# Fitting a nanobody to a bacterial toxin's helix and strand

How can a single protein surface suit charged lysines, oily leucines and the polar backbone of an exposed strand all at once? Each group gives up contact with water when a partner covers it, and each needs something different in return. That is the problem posed by this site on the target, a cytotoxic translational repressor of a toxin-antitoxin stability system from Neisseriaceae. The binder is a nanobody (VHH). All the structures and binding effects described here are computed, and none has been measured.

Target sequence: MPKVFWTPKATKQLLKIDPKNRAAISNKAKSLSAFPDVEADIKKMAGMADTYRLRVGNYRLIFQWQKNQEPHIIEIQQVETRQSVYKN

Starting nanobody: QWQLVESGGGLVQAGGSLRLSCTASGFISSNNVMGWYRQTAGNEREWVAFISGEGDADYADSVKGRFTISRDNAKNTVYLQMNSLKPEDTAVYYCATAETFNDPDISWGQGTPVTVSS

Computed backbone of the complex, before any changes:
Amino acid sequence: MPKVFWTPKATKQLLKIDPKNRAAISNKAKSLSAFPDVEADIKKMAGMADTYRLRVGNYRLIFQWQKNQEPHIIEIQQVETRQSVYKN
Amino acid sequence: QWQLVESGGGLVQAGGSLRLSCTASGFISSNNVMGWYRQTAGNEREWVAFISGEGDADYADSVKGRFTISRDNAKNTVYLQMNSLKPEDTAVYYCATAETFNDPDISWGQGTPVTVSS
């Protein structure tokens, strides 16, 4: 089974999110330990090697599937919110 | 299991400065993110600043340019230098840390009150 890791950047992004949405995101990210056999809103990102996005409500997680070792690694690199998109 | 111990809070006049410290009792990996939240009466805790083990810091817009977060990994300690304090900075300040693997759970300190008088 893949191991799920969060980059420090993604962790900081997660910590800025309210507790309810933070829990929802964390719970959905746990399902990535079964990747690629996961029933979730996941798409591969075009033009990026082994990079995917997982949607959780109004948030998306950007993660990379690192297959060059055992176990494989799912590295969560970013957590994006609609507030990040609406920079004022 | 480690415990977070905060210090440096108190009463200060507007325009003044305070330095908060938080030390973890036990090993904290450089993979942990450390930082500060604050809570005013009647409101939820809000994030103030976070710093990675490599020193990459983020600040809430309300404190940018006035507050500086720093970290001493050898001492398991995070600092918040608070300058140009305003009455709206009055809050209980909480130290926090989160691990950056599998399930990033937040560990909290007990909080240190800061009062900024006009």
């Amino acid at each position: 089974m893949p191991k799920v890791f969060w980059t420090p950047k993604a962790t900081k992004q997660l910590l800025k999110i309210d507790p309810k949405n933070r829990a929802a995101i964390s719970n959905k990210a746990k399902s990535l330990s079964a990747f690629p056999d996961v029933e979730a809103d996941i798409k591969k990102m075009a033009g990026m090697a082994d990079t995917y996005r997982l949607r959780v409500g109004n948030y998306r997680l950007i993660f990379q599937w690192q297959k060059n070792q055992e176990p494989h690694i799912i590295e969560i690199q970013q957590v994006e919110t609609r507030q990040s998109v609406y920079k004022n | 299991q480690w415990q977070l111990v905060e210090s440096g809070g108190g009463l200060v006049q507007a325009g003044g400065s305070l330095r908060l410290s938080c030390t973890a009792s036990g090993f904290i990996s450089s993979n942990n993110v450390m930082g500060w939240y604050r809570q005013t009466a009647g409101n939820e805790r809000e994030w103030v600043a976070f710093i990675s083990g490599e020193g990459d810091a983020d600040y809430a817009d309300s404190v940018k340019g006035r507050f500086t977060i720093s970290r001493d990994n050898a001492k398991n300690t995070v600092y918040l230098q608070m300058n140009s304090l305003k009455p709206e900075d009055t809050a209980v300040y909480y130290c926090a840390t989160a691990e950056t693997f599998n399930d990033p759970d937040i560990s909290w300190g007990q909080g240190t009150p800061v009062t900024v008088s006009s």

Numbering runs sequentially along each chain and follows no antibody scheme. Mutations are always in the nanobody and are made on the working design, the best one so far, beginning with the starting sequence.

## D58L

D58, in the nanobody's CDR2 loop, lies against K12 and K16 of a target helix and forms salt bridges with them. What happens when leucine takes its place?

Prediction: Computed binding goes down sharply, and the mutation is dropped. No reliable pose emerges to show new contacts. Leucine is similar to aspartate in size but uncharged, so the likely cost is the lost pairing with the lysines.

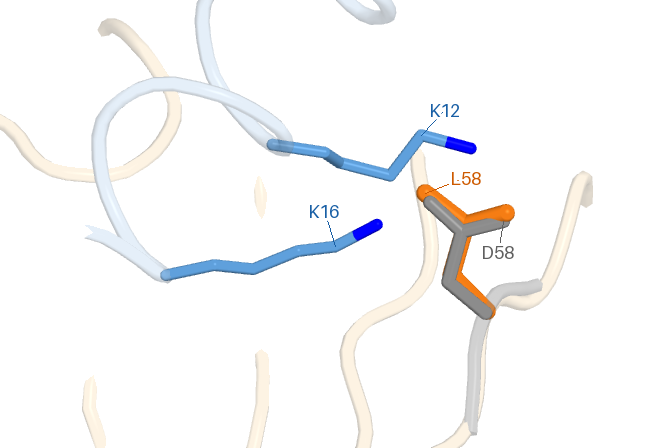
D58L laid onto the earlier pose, with the old side chain gray, the new one orange and target K12 and K16 blue. These views use one predicted model apiece and draw its polar contacts as dashes; the description keeps to bonds found in a majority of the models.

## F50Q

F50 in CDR2 rests on target K12, L15 and K16. How does glutamine fare here?

Prediction: The mutation is predicted to weaken binding, so F50 stays. The variant's placement is uncertain. Leucine and the hydrocarbon stems of lysines form a greasy patch, which a polar amide probably covers poorly.

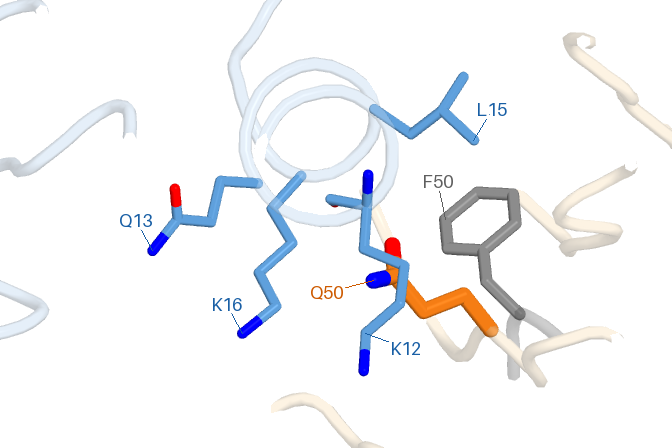
F50Q beside target K12, Q13, L15 and K16.

## V33P + S52T + F101I

V33 in CDR1 touches target P8, T11, K12 and L15. S52 in CDR2 meets target P8, and F101 in CDR3 meets target F5. What do these mutations do together?

Prediction: Predicted affinity falls, and none is kept. No dependable pose shows why. Proline removes a backbone NH and restricts the chain at position 33, which may disturb the binding face, but its effect cannot be separated from the others.

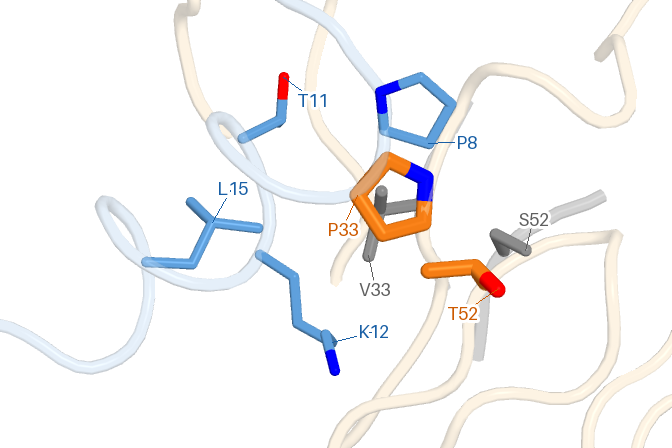
V33P and S52T near target P8, T11, K12 and L15.

## T100A + N102G + D103A

In CDR3, T100 and N102 hydrogen-bond, backbone to backbone, with target strand residues W6 and V4 respectively, and T100 touches target T11. D103 hydrogen-bonds to target S26 and forms a salt bridge with target K30. What follows from trimming these side chains?

Prediction: Predicted binding is improved, and this becomes the working design. The strand pairing survives, G102 adds a backbone hydrogen bond to target W6, and A100 and nanobody N31 now touch target F5. A103 still meets target K30 but gives up the polar interactions. Smaller residues may let the loop settle better along the strand, although no single mutation can take the credit.

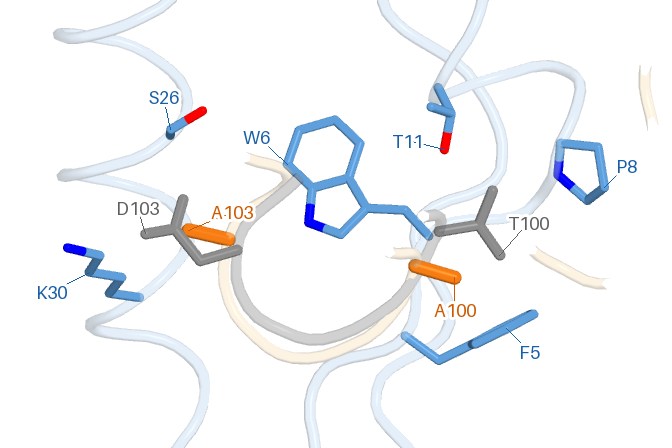
T100A and D103A with target F5, W6, T11, S26 and K30.

## S52D + A100T + P104V

S52 touches target P8, A100 touches target F5 while pairing with the W6 backbone, and P104 in CDR3 sits against target W6 and L14. How does binding respond to this combination?

Prediction: Predicted binding is essentially unchanged, so the working design stands. D52 adds a salt bridge to target K12, T100 lies against target W6 and T11, and V104 keeps proline's partners. Nanobody V33 loses touch with target P8. Gains and losses may cancel, or each may be small.

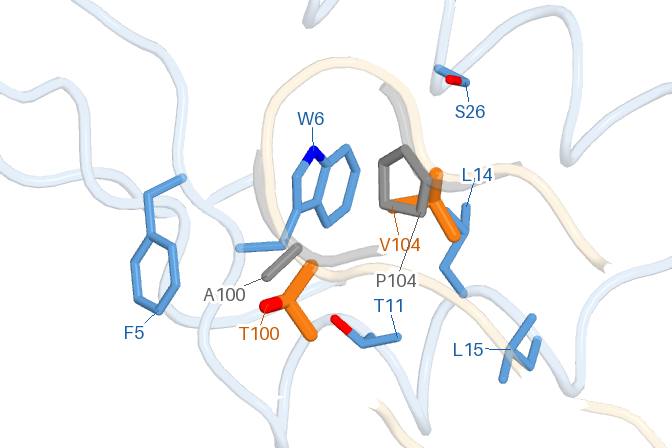
P104V and A100T near target F5, W6, T11 and L14.

## D58P

D58 still forms its salt bridges with target K12 and K16. What does proline do in this position?

Prediction: Predicted affinity falls steeply, and D58 is retained. The complex cannot be modelled with confidence. Proline may distort the backbone, but what it shares with leucine is the missing charge, which suggests that the carboxylate matters here.

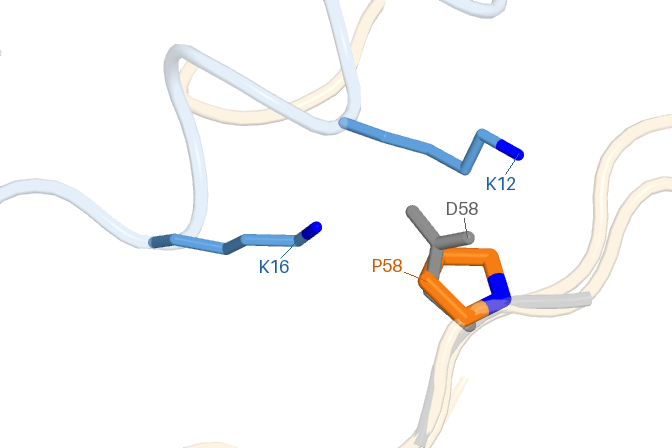
D58P laid onto the earlier pose, beside target K12 and K16.

## P104I

P104 contacts the hydrophobic target residues W6 and L14, where strand and helix meet. What is the effect of isoleucine alone?

Prediction: The mutation is predicted to strengthen binding and joins the working design. I104 keeps those contacts and gains a backbone hydrogen bond to target S26. Unlike proline, isoleucine has a backbone NH to donate. Valine has one too yet shows no such bond in the earlier combination, so the fit of the side chain probably matters as well.

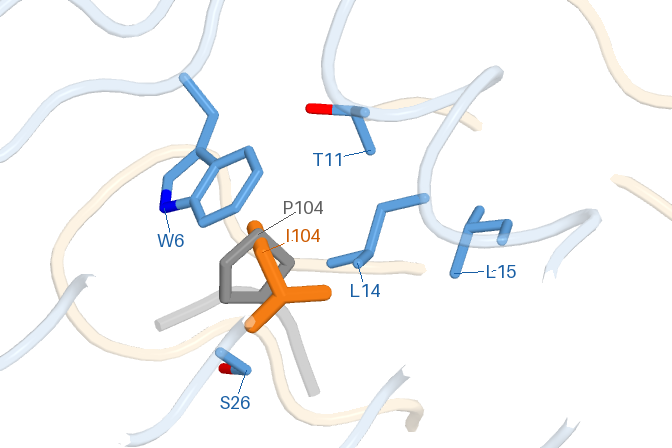
P104I among target W6, T11, L14, L15 and S26.

## A98V + A100T + I104P

A98 in CDR3 touches target L15, A100 lies along target F5 and W6, and I104 engages target W6, L14 and S26. Where do these mutations take the design?

Prediction: Predicted binding is greatly reduced, and the set is discarded. V98 and T100 reach target T11, but P104 lacks the bond to target S26. Nanobody N31, S52 and F101 also lose contact with target F5, P8 and K3 respectively. Undoing P104I probably explains part of the drop, and the added branched side chains may shift the binder.

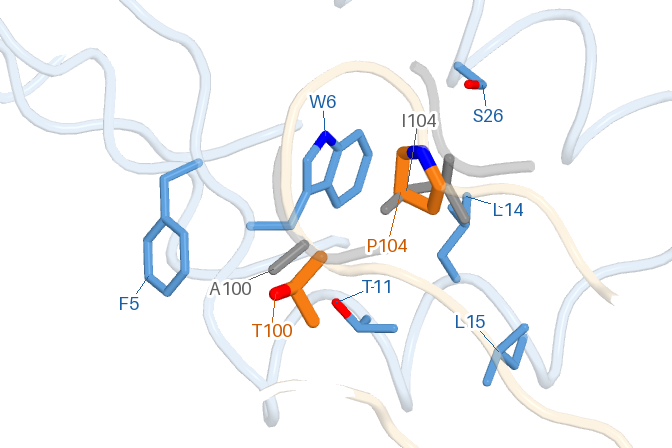
I104P and A100T with target F5, W6, T11, L14 and S26.

## N31L + S52L + D56Q

N31 in CDR1 touches target F5, S52 touches target P8, and the backbone of D56 in CDR2 hydrogen-bonds to target K12. What comes of placing leucines and a glutamine here?

Prediction: Computed binding goes down a long way, leaving the working design as it is. There is no trustworthy pose, so contacts cannot explain the result. Crowding of target P8 by L52 is one possibility.

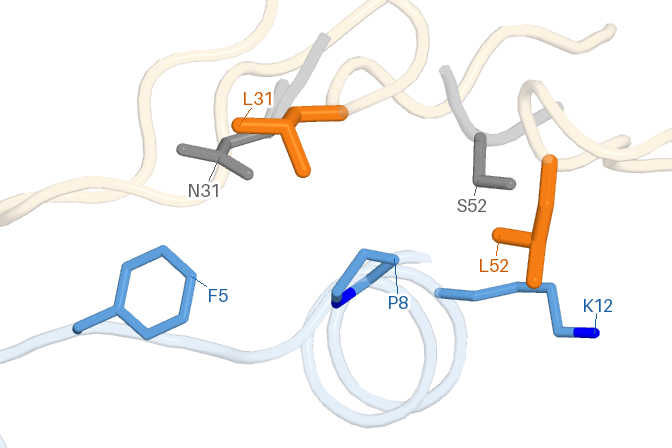
S52L and N31L near target F5, P8 and K12.

## F50Y + D56P + I104V

F50 covers target K12, L15 and K16, the D56 backbone bonds to target K12, and I104 meets target W6, L14 and S26. How does the interface take an added hydroxyl, a proline and a shorter side chain?

Prediction: These mutations are predicted to weaken binding severely and are not kept. The binder has no well-defined placement. A buried hydroxyl at 50 or a constrained loop at 56 could be responsible, and the smaller residue at 104 could contribute.

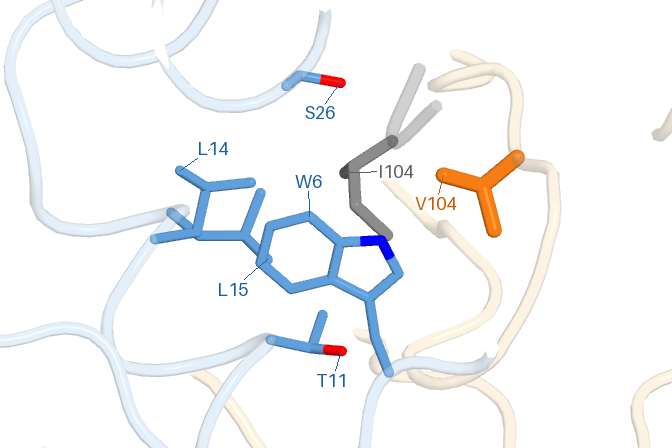
I104V laid onto the earlier pose, with target W6, L14 and S26.

## F50I + S52D + F101V

F50 lies over target K12, L15 and K16, S52 touches target P8, and F101 contacts target K3 and F5. What happens when the aromatic rings become aliphatic side chains and the serine becomes an acid?

Prediction: Predicted affinity rises, making this the working design. I50 covers the same residues, V101 keeps target F5, and D52 adds packing and a salt bridge with target K12. Nanobody N31 leaves target F5, and V33 leaves target P8 and K12. The new charge pair may help, but it also appears in an earlier combination with no net gain, so the benefit belongs to the set.

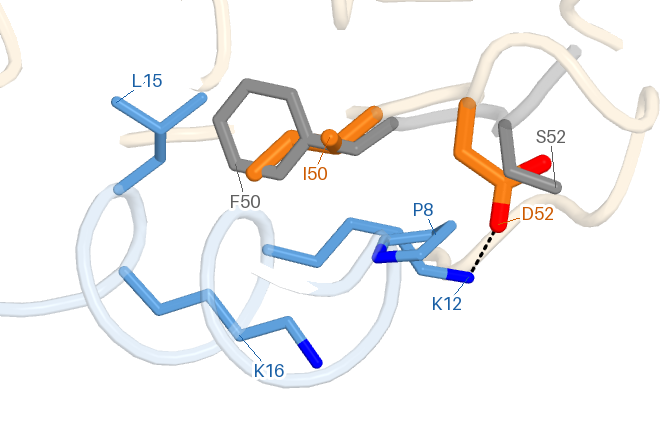
F50I and S52D against target P8, K12, L15 and K16.

## G102M

G102 uses its backbone to hydrogen-bond with target V4 and W6. What does a long, flexible side chain change?

Prediction: Predicted binding is reduced, and glycine stays. M102 keeps the bond to target V4 but not that to W6, and nanobody A100 loses contact with target T11. The extra bulk probably nudges the loop out of its close fit.

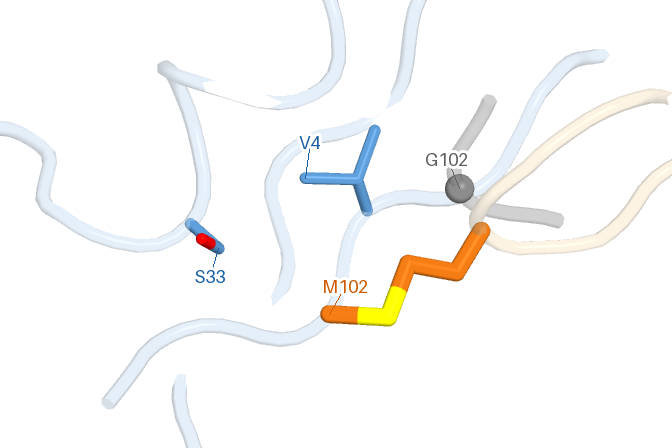
G102M with target V4 and S33.

## V33A + I50E + A98L

V33 touches target T11 and L15, I50 covers target K12, L15 and K16, and A98 only grazes that same leucine. How does the design respond to reshaping this cluster?

Prediction: Predicted affinity falls heavily, and the mutations are set aside. No convincing pose is found. Glutamate might seem suited to the lysines, but at position 50 it would also put charge against target L15. That reading agrees with F50Q, though the other mutations may share the blame.

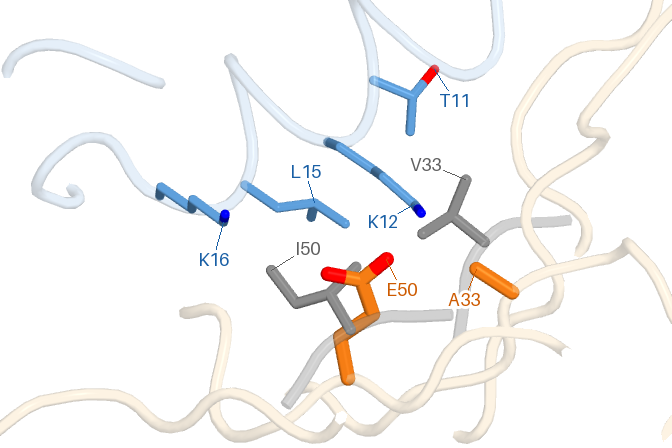
I50E and V33A near target T11, K12, L15 and K16.

## I50F + A100T + G102N

I50 sits on target K12, L15 and K16, A100 meets target W6 and T11, and G102 bonds to target V4 and W6. What if each returns to its starting residue?

Prediction: Computed binding goes down markedly, so the working design holds. The backbone hydrogen bonds persist and F50 covers the same patch. T100 no longer packs against target W6, and packing on target K12 passes from nanobody D52 to V33. These modest shifts do not explain so large a loss.

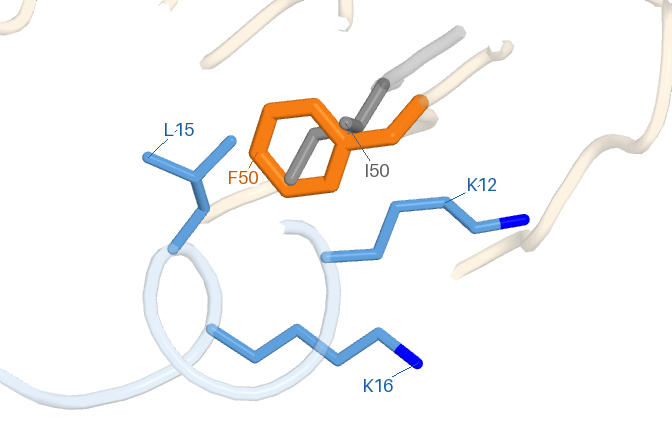
I50F against target K12, L15 and K16.

## D56K

The backbone of D56 hydrogen-bonds to target K12. What does reversing the charge beside this lysine do?

Prediction: Predicted affinity stays about level, and D56 remains. K56 makes the same backbone bond. The contact does not involve the side chain, which probably explains why charge matters less here than at position 58.

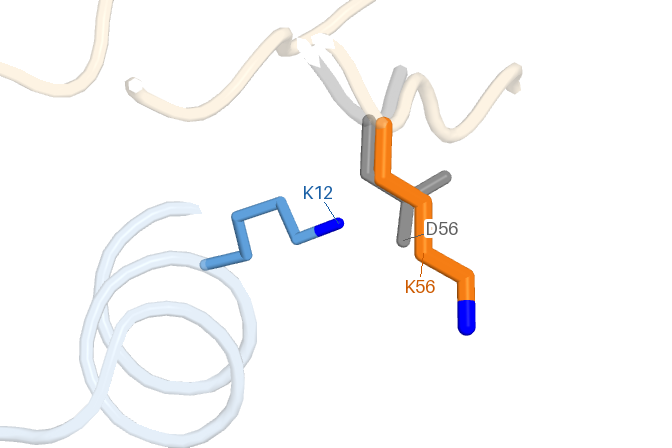
D56K next to target K12.

## A100M

A100 pairs with the backbone of target W6 and rests against that residue and target T11. How does methionine compare?

Prediction: Computed binding is about the same, so alanine is kept. M100 preserves these interactions and also reaches target P8. There seems to be room for it, but the added contact may only repay the cost of ordering a flexible side chain.

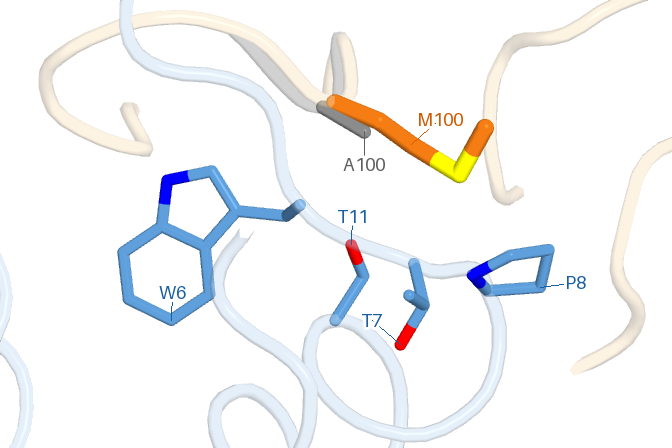
A100M beside target W6, T7, P8 and T11.

## G102V

G102 lies along the target strand, bonded to its V4 and W6. What is the effect of a compact, branched side chain?

Prediction: Valine is predicted to weaken binding greatly and is not adopted. V102 makes no lasting contact with the target, and nanobody I104 loses target W6, although V33 regains target K12. Branching next to the backbone appears harder to accommodate than methionine's unbranched chain.

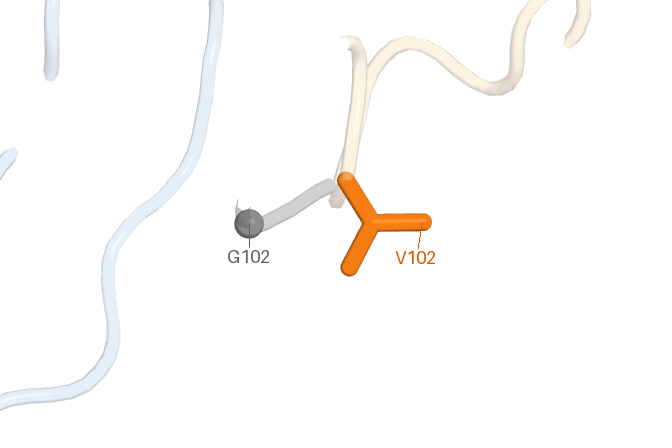
G102V with the old binder laid onto the new pose and no target residue near enough to draw.

## D56S + A57S + G102I

D56 bonds through its backbone to target K12, which neighbouring A57 just brushes, while G102 pairs with target V4 and W6. What do the serines and isoleucine bring?

Prediction: Predicted binding is strongly reduced, and nothing is carried forward. S56 adds a hydrogen bond to target K12, and packing on that lysine shifts from nanobody D58 to V33. I102 loses the strand hydrogen bonds and only skims target V4 and W6. Given the result for valine alone, the similarly branched isoleucine is the likeliest cause.

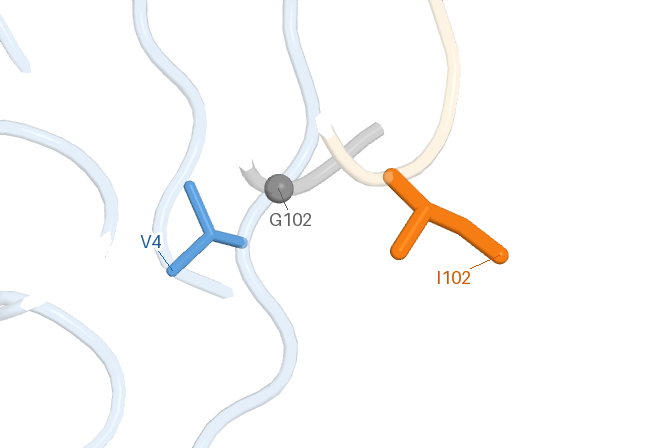
G102I near target V4.

## A57D + A103W + I104N

A57 lightly touches target K12, A103 rests on target K30, and I104 contacts target W6 and L14 while bonding to S26. What results from adding an acid, a large ring and an amide?

Prediction: Predicted affinity falls far below that of the working design, which stays. W103 contacts target W6, T11, L14, L15 and S26, while D57 and N104 find no stable partner. Nanobody D58 loses its salt bridge to target K12, and G102 its bond to target W6. Tryptophan seems to take over the site of I104, rearranging the interface at the expense of other interactions.

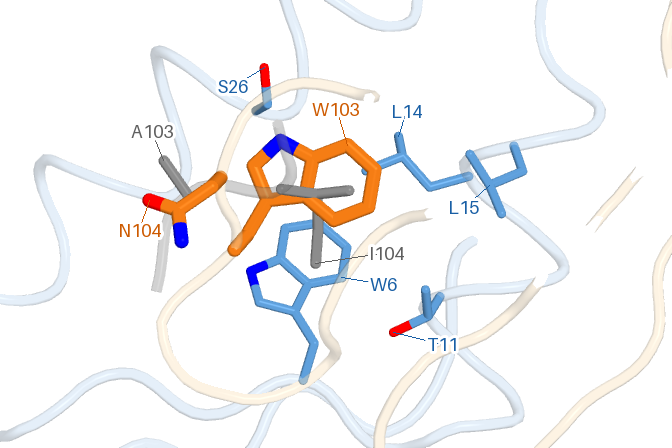
A103W and I104N with target W6, T11, L14, L15 and S26, the old binder laid onto the new pose.

## F50I + S52D + T100A + F101V + N102G + D103A + P104I

The best design overall carries these mutations. Its predicted binding is much improved over the start, and its interface is modelled with moderate confidence.

Final nanobody: QWQLVESGGGLVQAGGSLRLSCTASGFISSNNVMGWYRQTAGNEREWVAIIDGEGDADYADSVKGRFTISRDNAKNTVYLQMNSLKPEDTAVYYCATAEAVGAIDISWGQGTPVTVSS

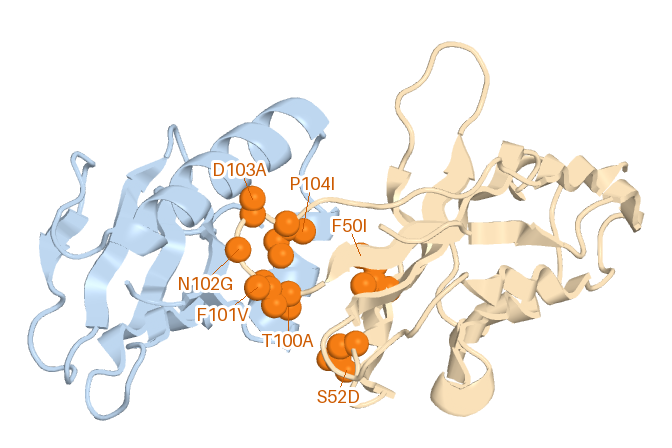
The final complex, with the target pale blue, the binder pale orange and side chains that differ from the start as orange spheres.

## What this target wants from a binder

At the target helix, the predictions favor acids for the lysine tips and hydrocarbon for the surface beneath. Nanobody D58, paired with target K12 and K16, is the best-supported charge, and D52 offers a further salt bridge. Position 50 suits a hydrophobic residue such as isoleucine. Nanobody V33 and I106 also cover target L15, while framework Y37 bonds to its backbone and framework W47 rests on target K16.

At the target strand, the predictions favor backbone pairing through nanobody positions 100 and 102, with glycine at 102 and either alanine or methionine at 100. Isoleucine is preferred to proline at 104, against target W6 and L14. Nanobody V101 and A103 fit, though neither is tested alone, and position 56 accepts either charge.

The changes to avoid are removing the acid at 58, making 50 polar and adding bulk at 102, especially a branch next to the backbone. Extra contacts alone do not ensure better predicted binding, particularly when they displace the strand pairing or the salt bridges.